Interviewer: Which surface of the target, an H15 domain-containing protein from Methanomassiliicoccales, does this nanobody cover? These are the starting sequences.

Target: MTLGPTAFILEFVRTHSGVTSRQICDAYSEHLGHRCNHASMTTRLKMLSMQQRIVRGGMPGRYIYSGVKE

Nanobody: QVQLVETGGGLVQAGGSLRLSCAASGSTSSIYVMGWFRQAPGKEREFVATIRWSGGSTYYADSVKGRFTISRDNGKNMVYLQMHSLKPEDTAIYYCAALVIIDRGVFTLKRYWGQGTQVTVSS

Co-folded model of the target and the binder:
Amino acid sequence: MTLGPTAFILEFVRTHSGVTSRQICDAYSEHLGHRCNHASMTTRLKMLSMQQRIVRGGMPGRYIYSGVKE
Amino acid sequence: QVQLVETGGGLVQAGGSLRLSCAASGSTSSIYVMGWFRQAPGKEREFVATIRWSGGSTYYADSVKGRFTISRDNGKNMVYLQMHSLKPEDTAIYYCAALVIIDRGVFTLKRYWGQGTQVTVSS
């Protein structure tokens, strides 16, 4: 069973703190069995961060993502 | 530990305006983001607006763009939600939320919630 990109991201960052978009994309590629589109991943990560569903930290070119503890 | 207290809720006629305030207290030096969520009866809590504590960039849910404005006063640890052109669909409990850095080494954040303030928009 494969997860959609949003569900995968939320679960991945819940269990892996401070990860980069490449680390998330690489993990999602392995989940899918083919290459993830990195540009699409970064767009989705930005959207989720702006909605406070995940957290974006760091600086341009070095963004990291984490889940939010409730 | 951070405590959030919302004020400014109430009853207002459709088309009216209301300003919500949220005061943060406690260990506020590590606040990363603040924002507003809302929950109408029988619905899930939904994102409304957010503001980055450093730099002040903002983001809004599509349903409130152009009608609501989030702002902050870092010196007073306050965040505000100015609401204009209110609709009955905006009726909800509005919650202030803060994301606070609790571990800088592994970049861990915790969300804190206020108690909520009721906004009721009548026809």

Designer: It covers a helix end and the neighbouring strands and loops, chiefly target residues M50 to G57 and I64 to E70. Numbering runs sequentially along each chain, with no antibody scheme. All structures and binding changes here come from computation, not experiment.

Interviewer: What does F to A at position 107, in the binder's CDR3, do?

Designer: It is expected to hurt. F107 lies against the target's V55, R56, G57 and I64, and its backbone hydrogen-bonds to S66. With alanine the model finds no reliable pose, probably because a methyl group cannot cover that patch.

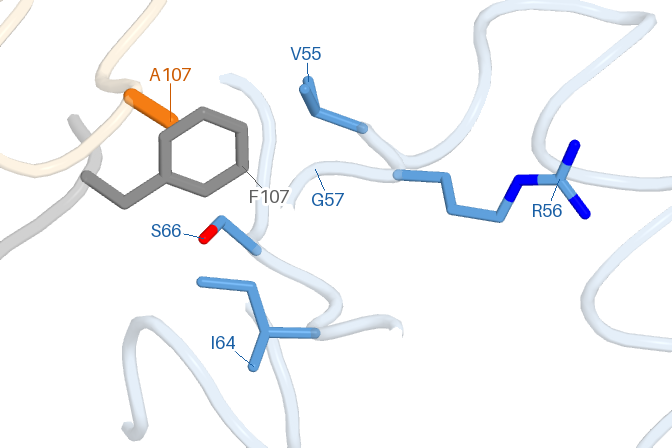
F to A at 107 beside target V55, R56, G57, I64 and S66, with the old side chain gray, the new orange and target residues blue. Each close-up shows one of several predicted models, with close polar atoms joined by dashes; some don't hold up in repeat predictions, and the text doesn't count them.

Interviewer: How about G to A at 35, L to M at 99 and L to W at 109?

Designer: That mutant is inferior by the score. Originally G35 in CDR1 grazes the target's Q52, while in CDR3, L99 meets Q52 and V68 and L109 meets V55. The placement becomes uncertain; crowding is plausible, but no single substitution can be blamed.

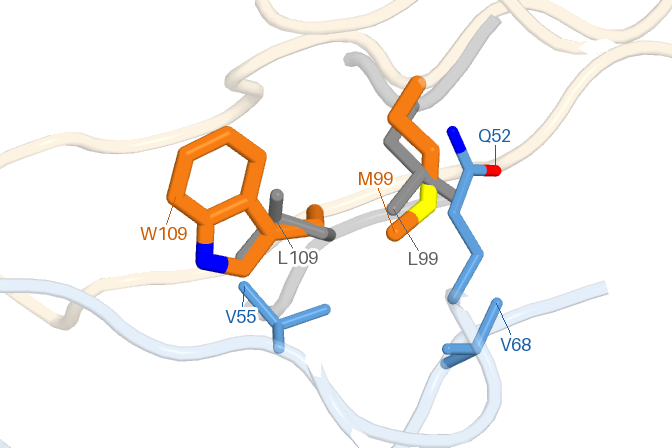
L to M at 99 and L to W at 109, near target Q52, V55 and V68.

Interviewer: And Y to F at 59, in CDR2, with R to Y at 111, in CDR3?

Designer: The pair is less likely to bind, by the model. Y59 rests on the target's M50 and Q51. R111 hydrogen-bonds to the backbones of target Q52 and K69, touches V68 and forms a salt bridge with E70. No dependable pose emerges, perhaps because tyrosine cannot supply that bridge.

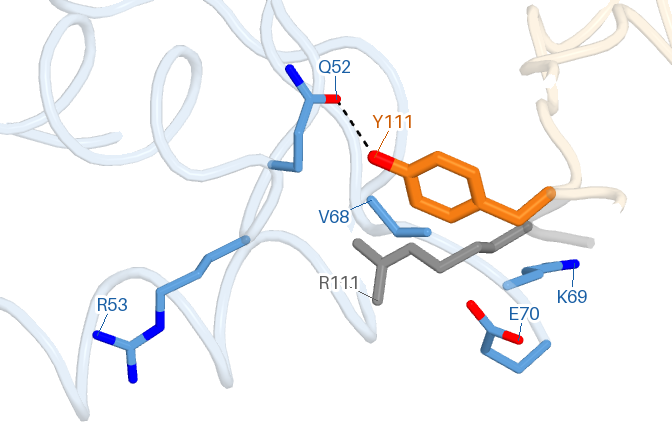
R to Y at 111, with target Q52, V68, K69 and E70.

Interviewer: What about I to H at position 102, also in CDR3?

Designer: By the score it is inferior. I102 only brushes the target's K69, yet histidine leaves the complex poorly defined. The contacts don't explain why.

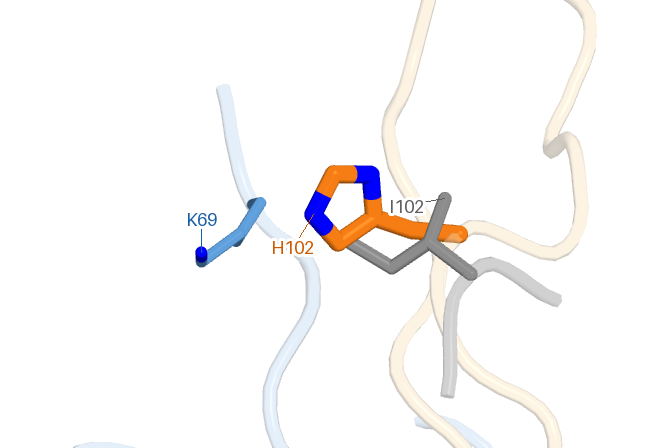
I to H at 102, beside target K69.

Interviewer: Suppose K to E at 110 accompanies R to Y at 111.

Designer: Together they are expected to hurt. The binder's K110 hydrogen-bonds to the backbone of target E70, and R111 pairs with its side chain. Replacing both positive charges and adding an acid may repel that glutamate, though there is no trustworthy pose to inspect.

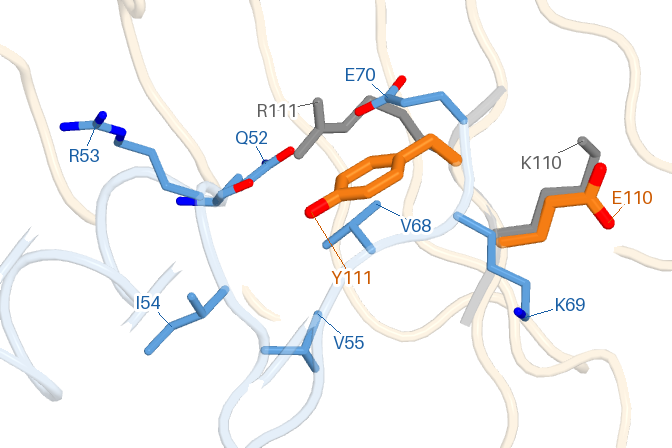
K to E at 110 and R to Y at 111, overlaid on the earlier pose near target Q52, K69 and E70.

Interviewer: What of L to V at 99 with F to N at 107?

Designer: By the model, binding is less likely. Valine has less reach toward the target's Q52 and V68, and asparagine puts a small polar group where a ring covers V55 and I64. Either could account for the unsettled pose.

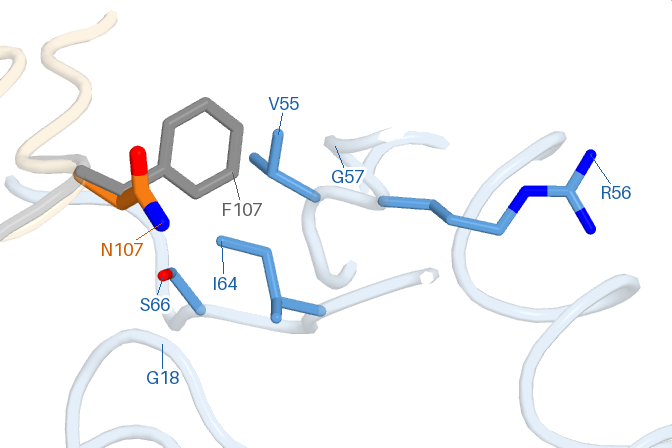
F to N at 107, overlaid on the earlier pose near target V55, R56, G57 and I64.

Interviewer: And R to E at position 111 alone?

Designer: It is inferior by the score. An acid replaces the salt-bridge partner of the target's E70, and the model cannot place the binder reliably. As a lone substitution, this suggests that arginine's charge or reach matters.

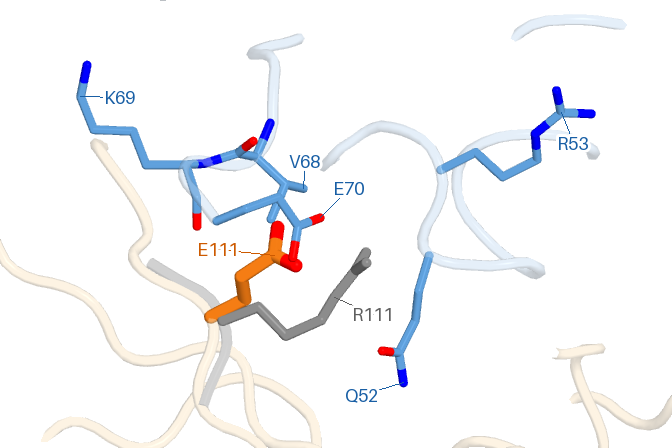
R to E at 111, overlaid on the earlier pose near target Q52, V68, K69 and E70.

Interviewer: How do L to N at 99, F to V at 107 and K to Y at 110 fare?

Designer: The combination is expected to hurt. It changes the binder's contacts with target V68, the patch around I64 and the E70 backbone all at once. Lost hydrophobic coverage may contribute, but without a credible pose the effects cannot be separated.

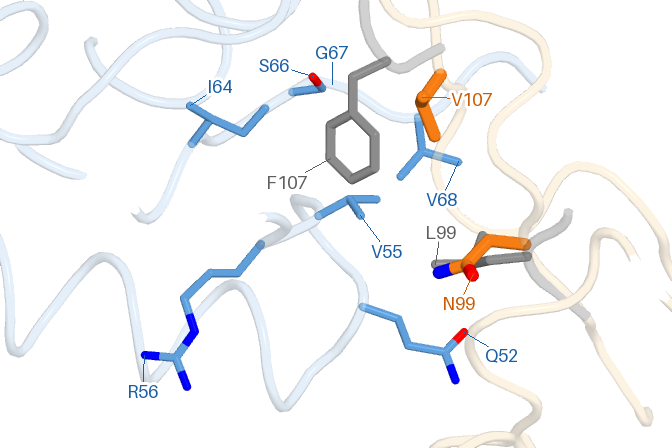
L to N at 99 and F to V at 107, overlaid on the earlier pose near target Q52, V55, I64 and V68.

Interviewer: What about L to V at 99 with R to D at 111?

Designer: This mutant is less likely to bind, by the model, and its docking is unresolved. Aspartate would bring negative charge toward the target's E70, as glutamate does. The shorter valine's share is unknown.

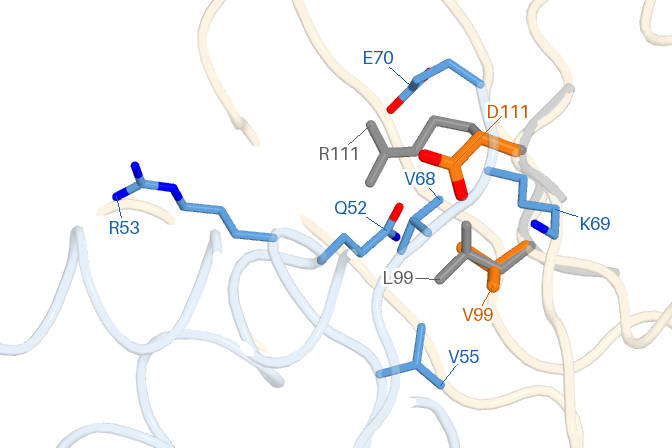
L to V at 99 and R to D at 111, overlaid on the earlier pose near target Q52, V68 and E70.

Interviewer: And L to F at position 109?

Designer: It is far superior by the score and becomes the current lead. Like leucine, phenylalanine contacts the target's V55 and keeps a backbone hydrogen bond with K69. Elsewhere, binder F107 gains target G18 and Y65, and binder R52 hydrogen-bonds to the target's R56 backbone, although binder T108 leaves K69. The broader ring may seat CDR3 better.

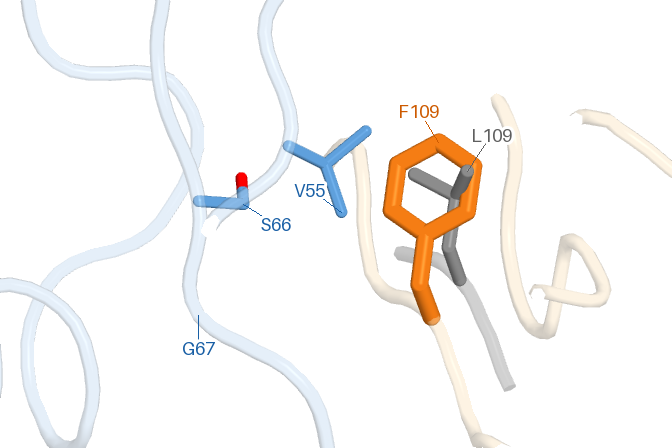
L to F at 109, with target V55, S66 and G67.

Interviewer: On that lead, what do Y to A at 32, K to R at 110 and R to P at 111 do?

Designer: They are expected to hurt badly. Y32, in CDR1, touches the target's V55 and hydrogen-bonds to its R56 backbone; alanine lacks both ring and hydroxyl. Proline at 111 has neither arginine's charge nor a backbone NH. No convincing pose remains, and the milder change at 110 cannot be judged separately.

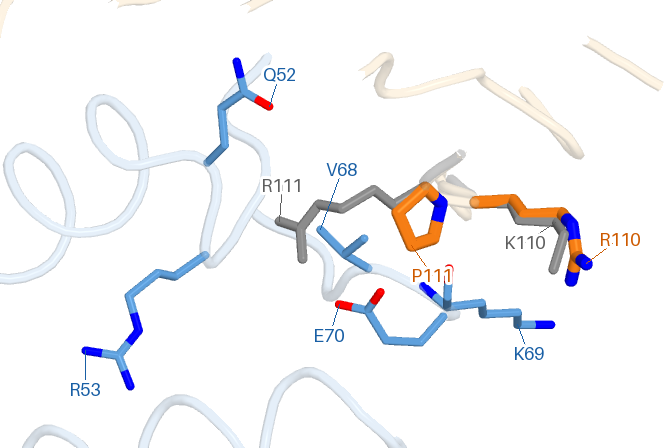
K to R at 110 and R to P at 111, overlaid on the earlier pose near target Q52, K69 and E70.

Interviewer: What about F to Y at position 109?

Designer: The model makes it much less likely to bind. Tyrosine keeps the target's V55 and K69 and adds S66, with small gains nearby in CDR3. But binder Y32 loses V55 and R56, and binder M34 loses its backbone hydrogen bond to Q52. Accommodating the hydroxyl seems to shift CDR1 away.

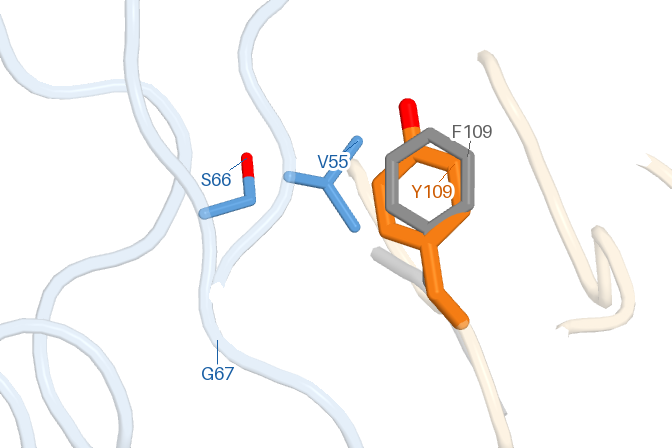
F to Y at 109, with target V55, S66 and G67.

Interviewer: And Y to M at 32, G to Y at 35 and L to G at 99?

Designer: By the score, that is far inferior, with no secure pose. Methionine cannot copy Y32's hydrogen bond to target R56, tyrosine may crowd target Q52, and glycine removes the side chain against Q52 and V68. Any of these could be responsible.

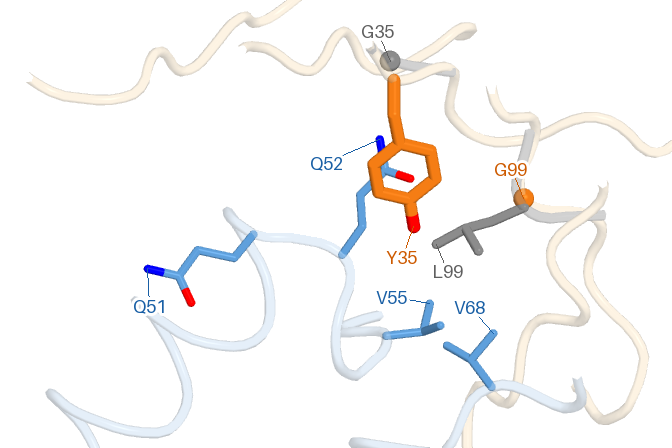
G to Y at 35 and L to G at 99, overlaid on the earlier pose near target Q51, Q52, V55 and V68.

Interviewer: How about F to Y at 107 with R to Q at 111?

Designer: These are expected to hurt greatly. F107's site, bordered by target G18, G57 and I64, may not suit a hydroxyl, and neutral glutamine cannot form a salt bridge with target E70. The pose is too uncertain to tell which matters more.

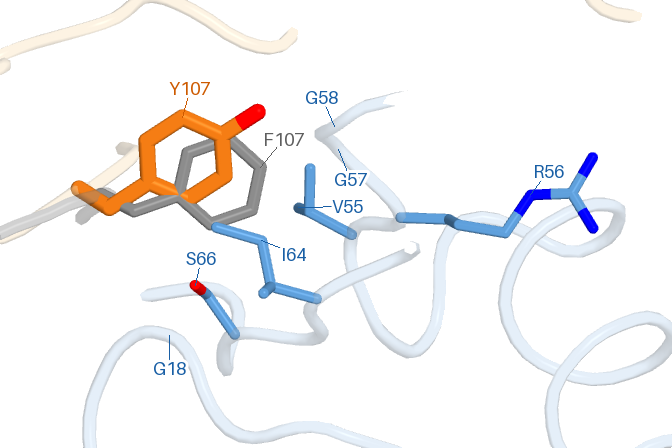
F to Y at 107, with target G18, V55, R56, G57 and I64.

Interviewer: What happens with R to Y at 52, Y to F at 59 and I to M at 102?

Designer: This mutant is more likely to bind, by the model, so all three carry forward. In CDR2, Y52 gives up arginine's hydrogen bond to target R56 and skims S49 and M50, while F59 stays on M50. M102 makes no consistent contact. Binder T50 trades packing against Q52 for a hydrogen bond to the target's M50 backbone. Removing a positive charge near R56 may help, but no substitution is isolated.

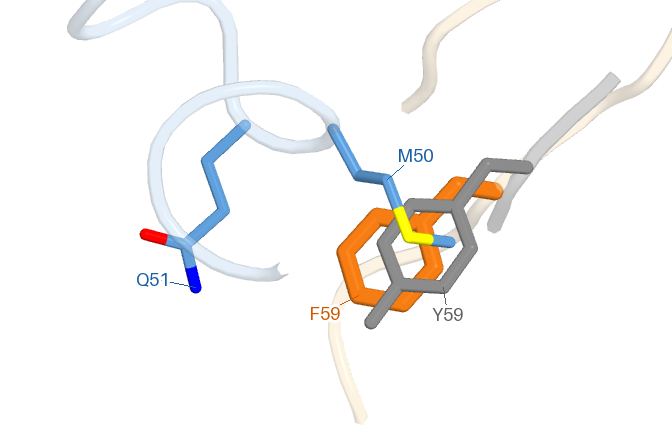
Y to F at 59, with target M50 and Q51.

Interviewer: And K to W at position 110?

Designer: It is far inferior by the score. In the current lead, K110 lies along the target's K69. Tryptophan leaves no reliable pose, suggesting that this spot near target E70 prefers a flexible, positive side chain to a bulky ring.

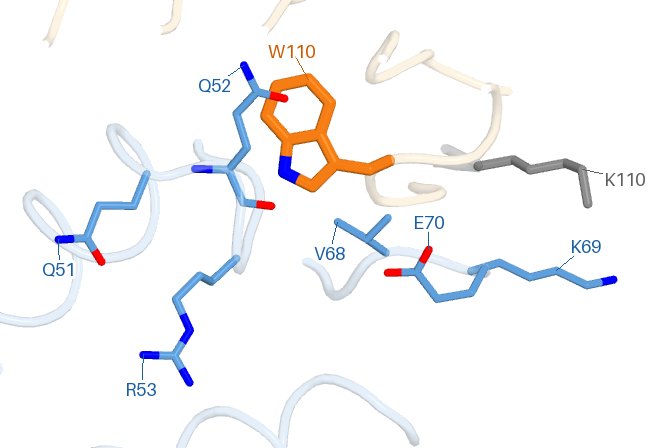
K to W at 110, overlaid on the earlier pose near target V68, K69 and E70.

Interviewer: What about T to L at position 50, in CDR2?

Designer: Binding becomes much less likely, by the model. Threonine hydrogen-bonds to the target's Q52 and M50 backbone, whereas leucine merely leans on Q52. Binder F47 and R111 gain contact with Q52, but V33 loses it, and Y32 loses target V55 and R56. A small polar side chain apparently fits better.

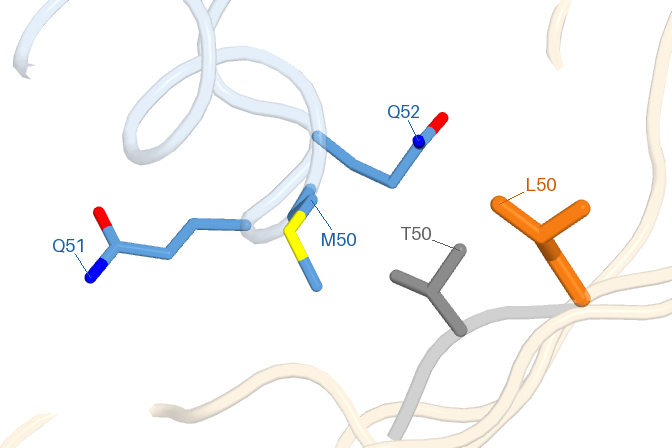
T to L at 50, with target M50, Q51 and Q52.

Interviewer: And L to I at 99 with V to S at 106?

Designer: They are expected to help, and become part of the current lead. I99 keeps the target's Q52 and V68 and adds V55. S106, in CDR3, still grazes target S17 and G18 but no longer S66. Binder F109 gains S66 as F107 releases V55. Isoleucine's branching may fill the space better, though the credit could be shared.

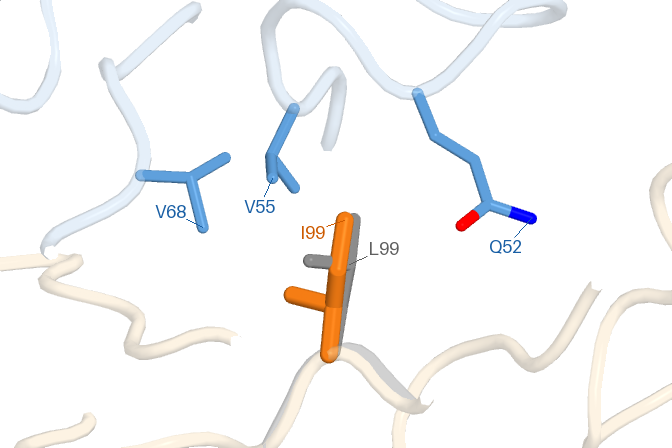
L to I at 99, with target Q52, V55 and V68.

Interviewer: What of F to L at 59 with F to W at 109?

Designer: The score puts this mutant far below the current lead. L59 keeps the target's M50 but loses M47; W109 keeps V55 and K69 but loses S66. Despite small gains elsewhere, binder F107 loses G57, Y65 and its hydrogen bond to S66. Tryptophan may displace the loop, but leucine could also contribute.

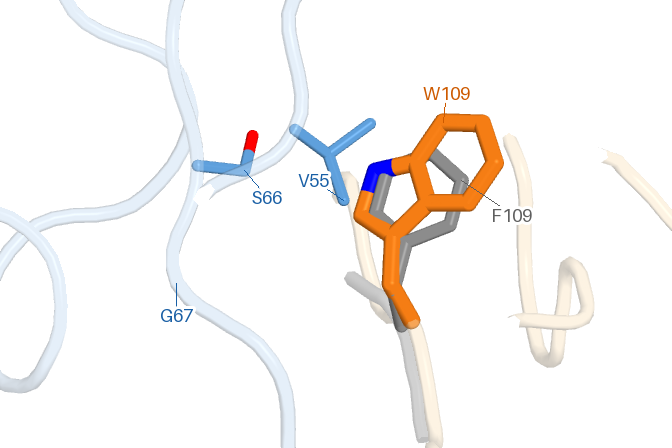
F to W at 109, with target V55, S66 and G67.

Interviewer: Which design comes out best overall?

Designer: The one carrying Y52, F59, I99, M102, S106 and F109. It is far superior to the start by the score, with a confidently predicted interface.

Final sequence: QVQLVETGGGLVQAGGSLRLSCAASGSTSSIYVMGWFRQAPGKEREFVATIYWSGGSTFYADSVKGRFTISRDNGKNMVYLQMHSLKPEDTAIYYCAAIVIMDRGSFTFKRYWGQGTQVTVSS

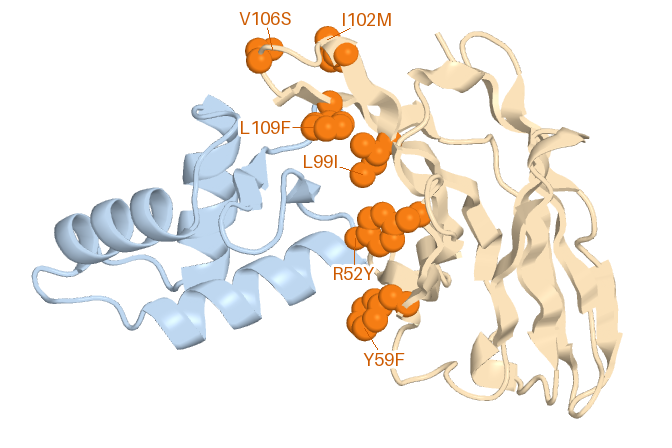
The final complex, with the target pale blue, the binder pale orange and side chains differing from the start as orange spheres.

Interviewer: So what does this target want from a binder?

Designer: The predictions favor a hydrophobic CDR3 centre: phenylalanine at 107 over the target's G57 and I64, phenylalanine at 109 against V55 and S66, and isoleucine at 99 among Q52, V55 and V68. They favor lysine at 110 and arginine at 111 beside target K69 and E70, and a small hydrogen-bonding threonine at 50 for target M50 and Q52. The best design also keeps Y32 reaching the target's R56 backbone and F59 on its M47 and M50.

They disfavor shrinking 107, an acid at 111, tryptophan at 110, leucine at 50 and histidine at 102. At 109, even one added hydroxyl is predicted to cost more than its new contacts return.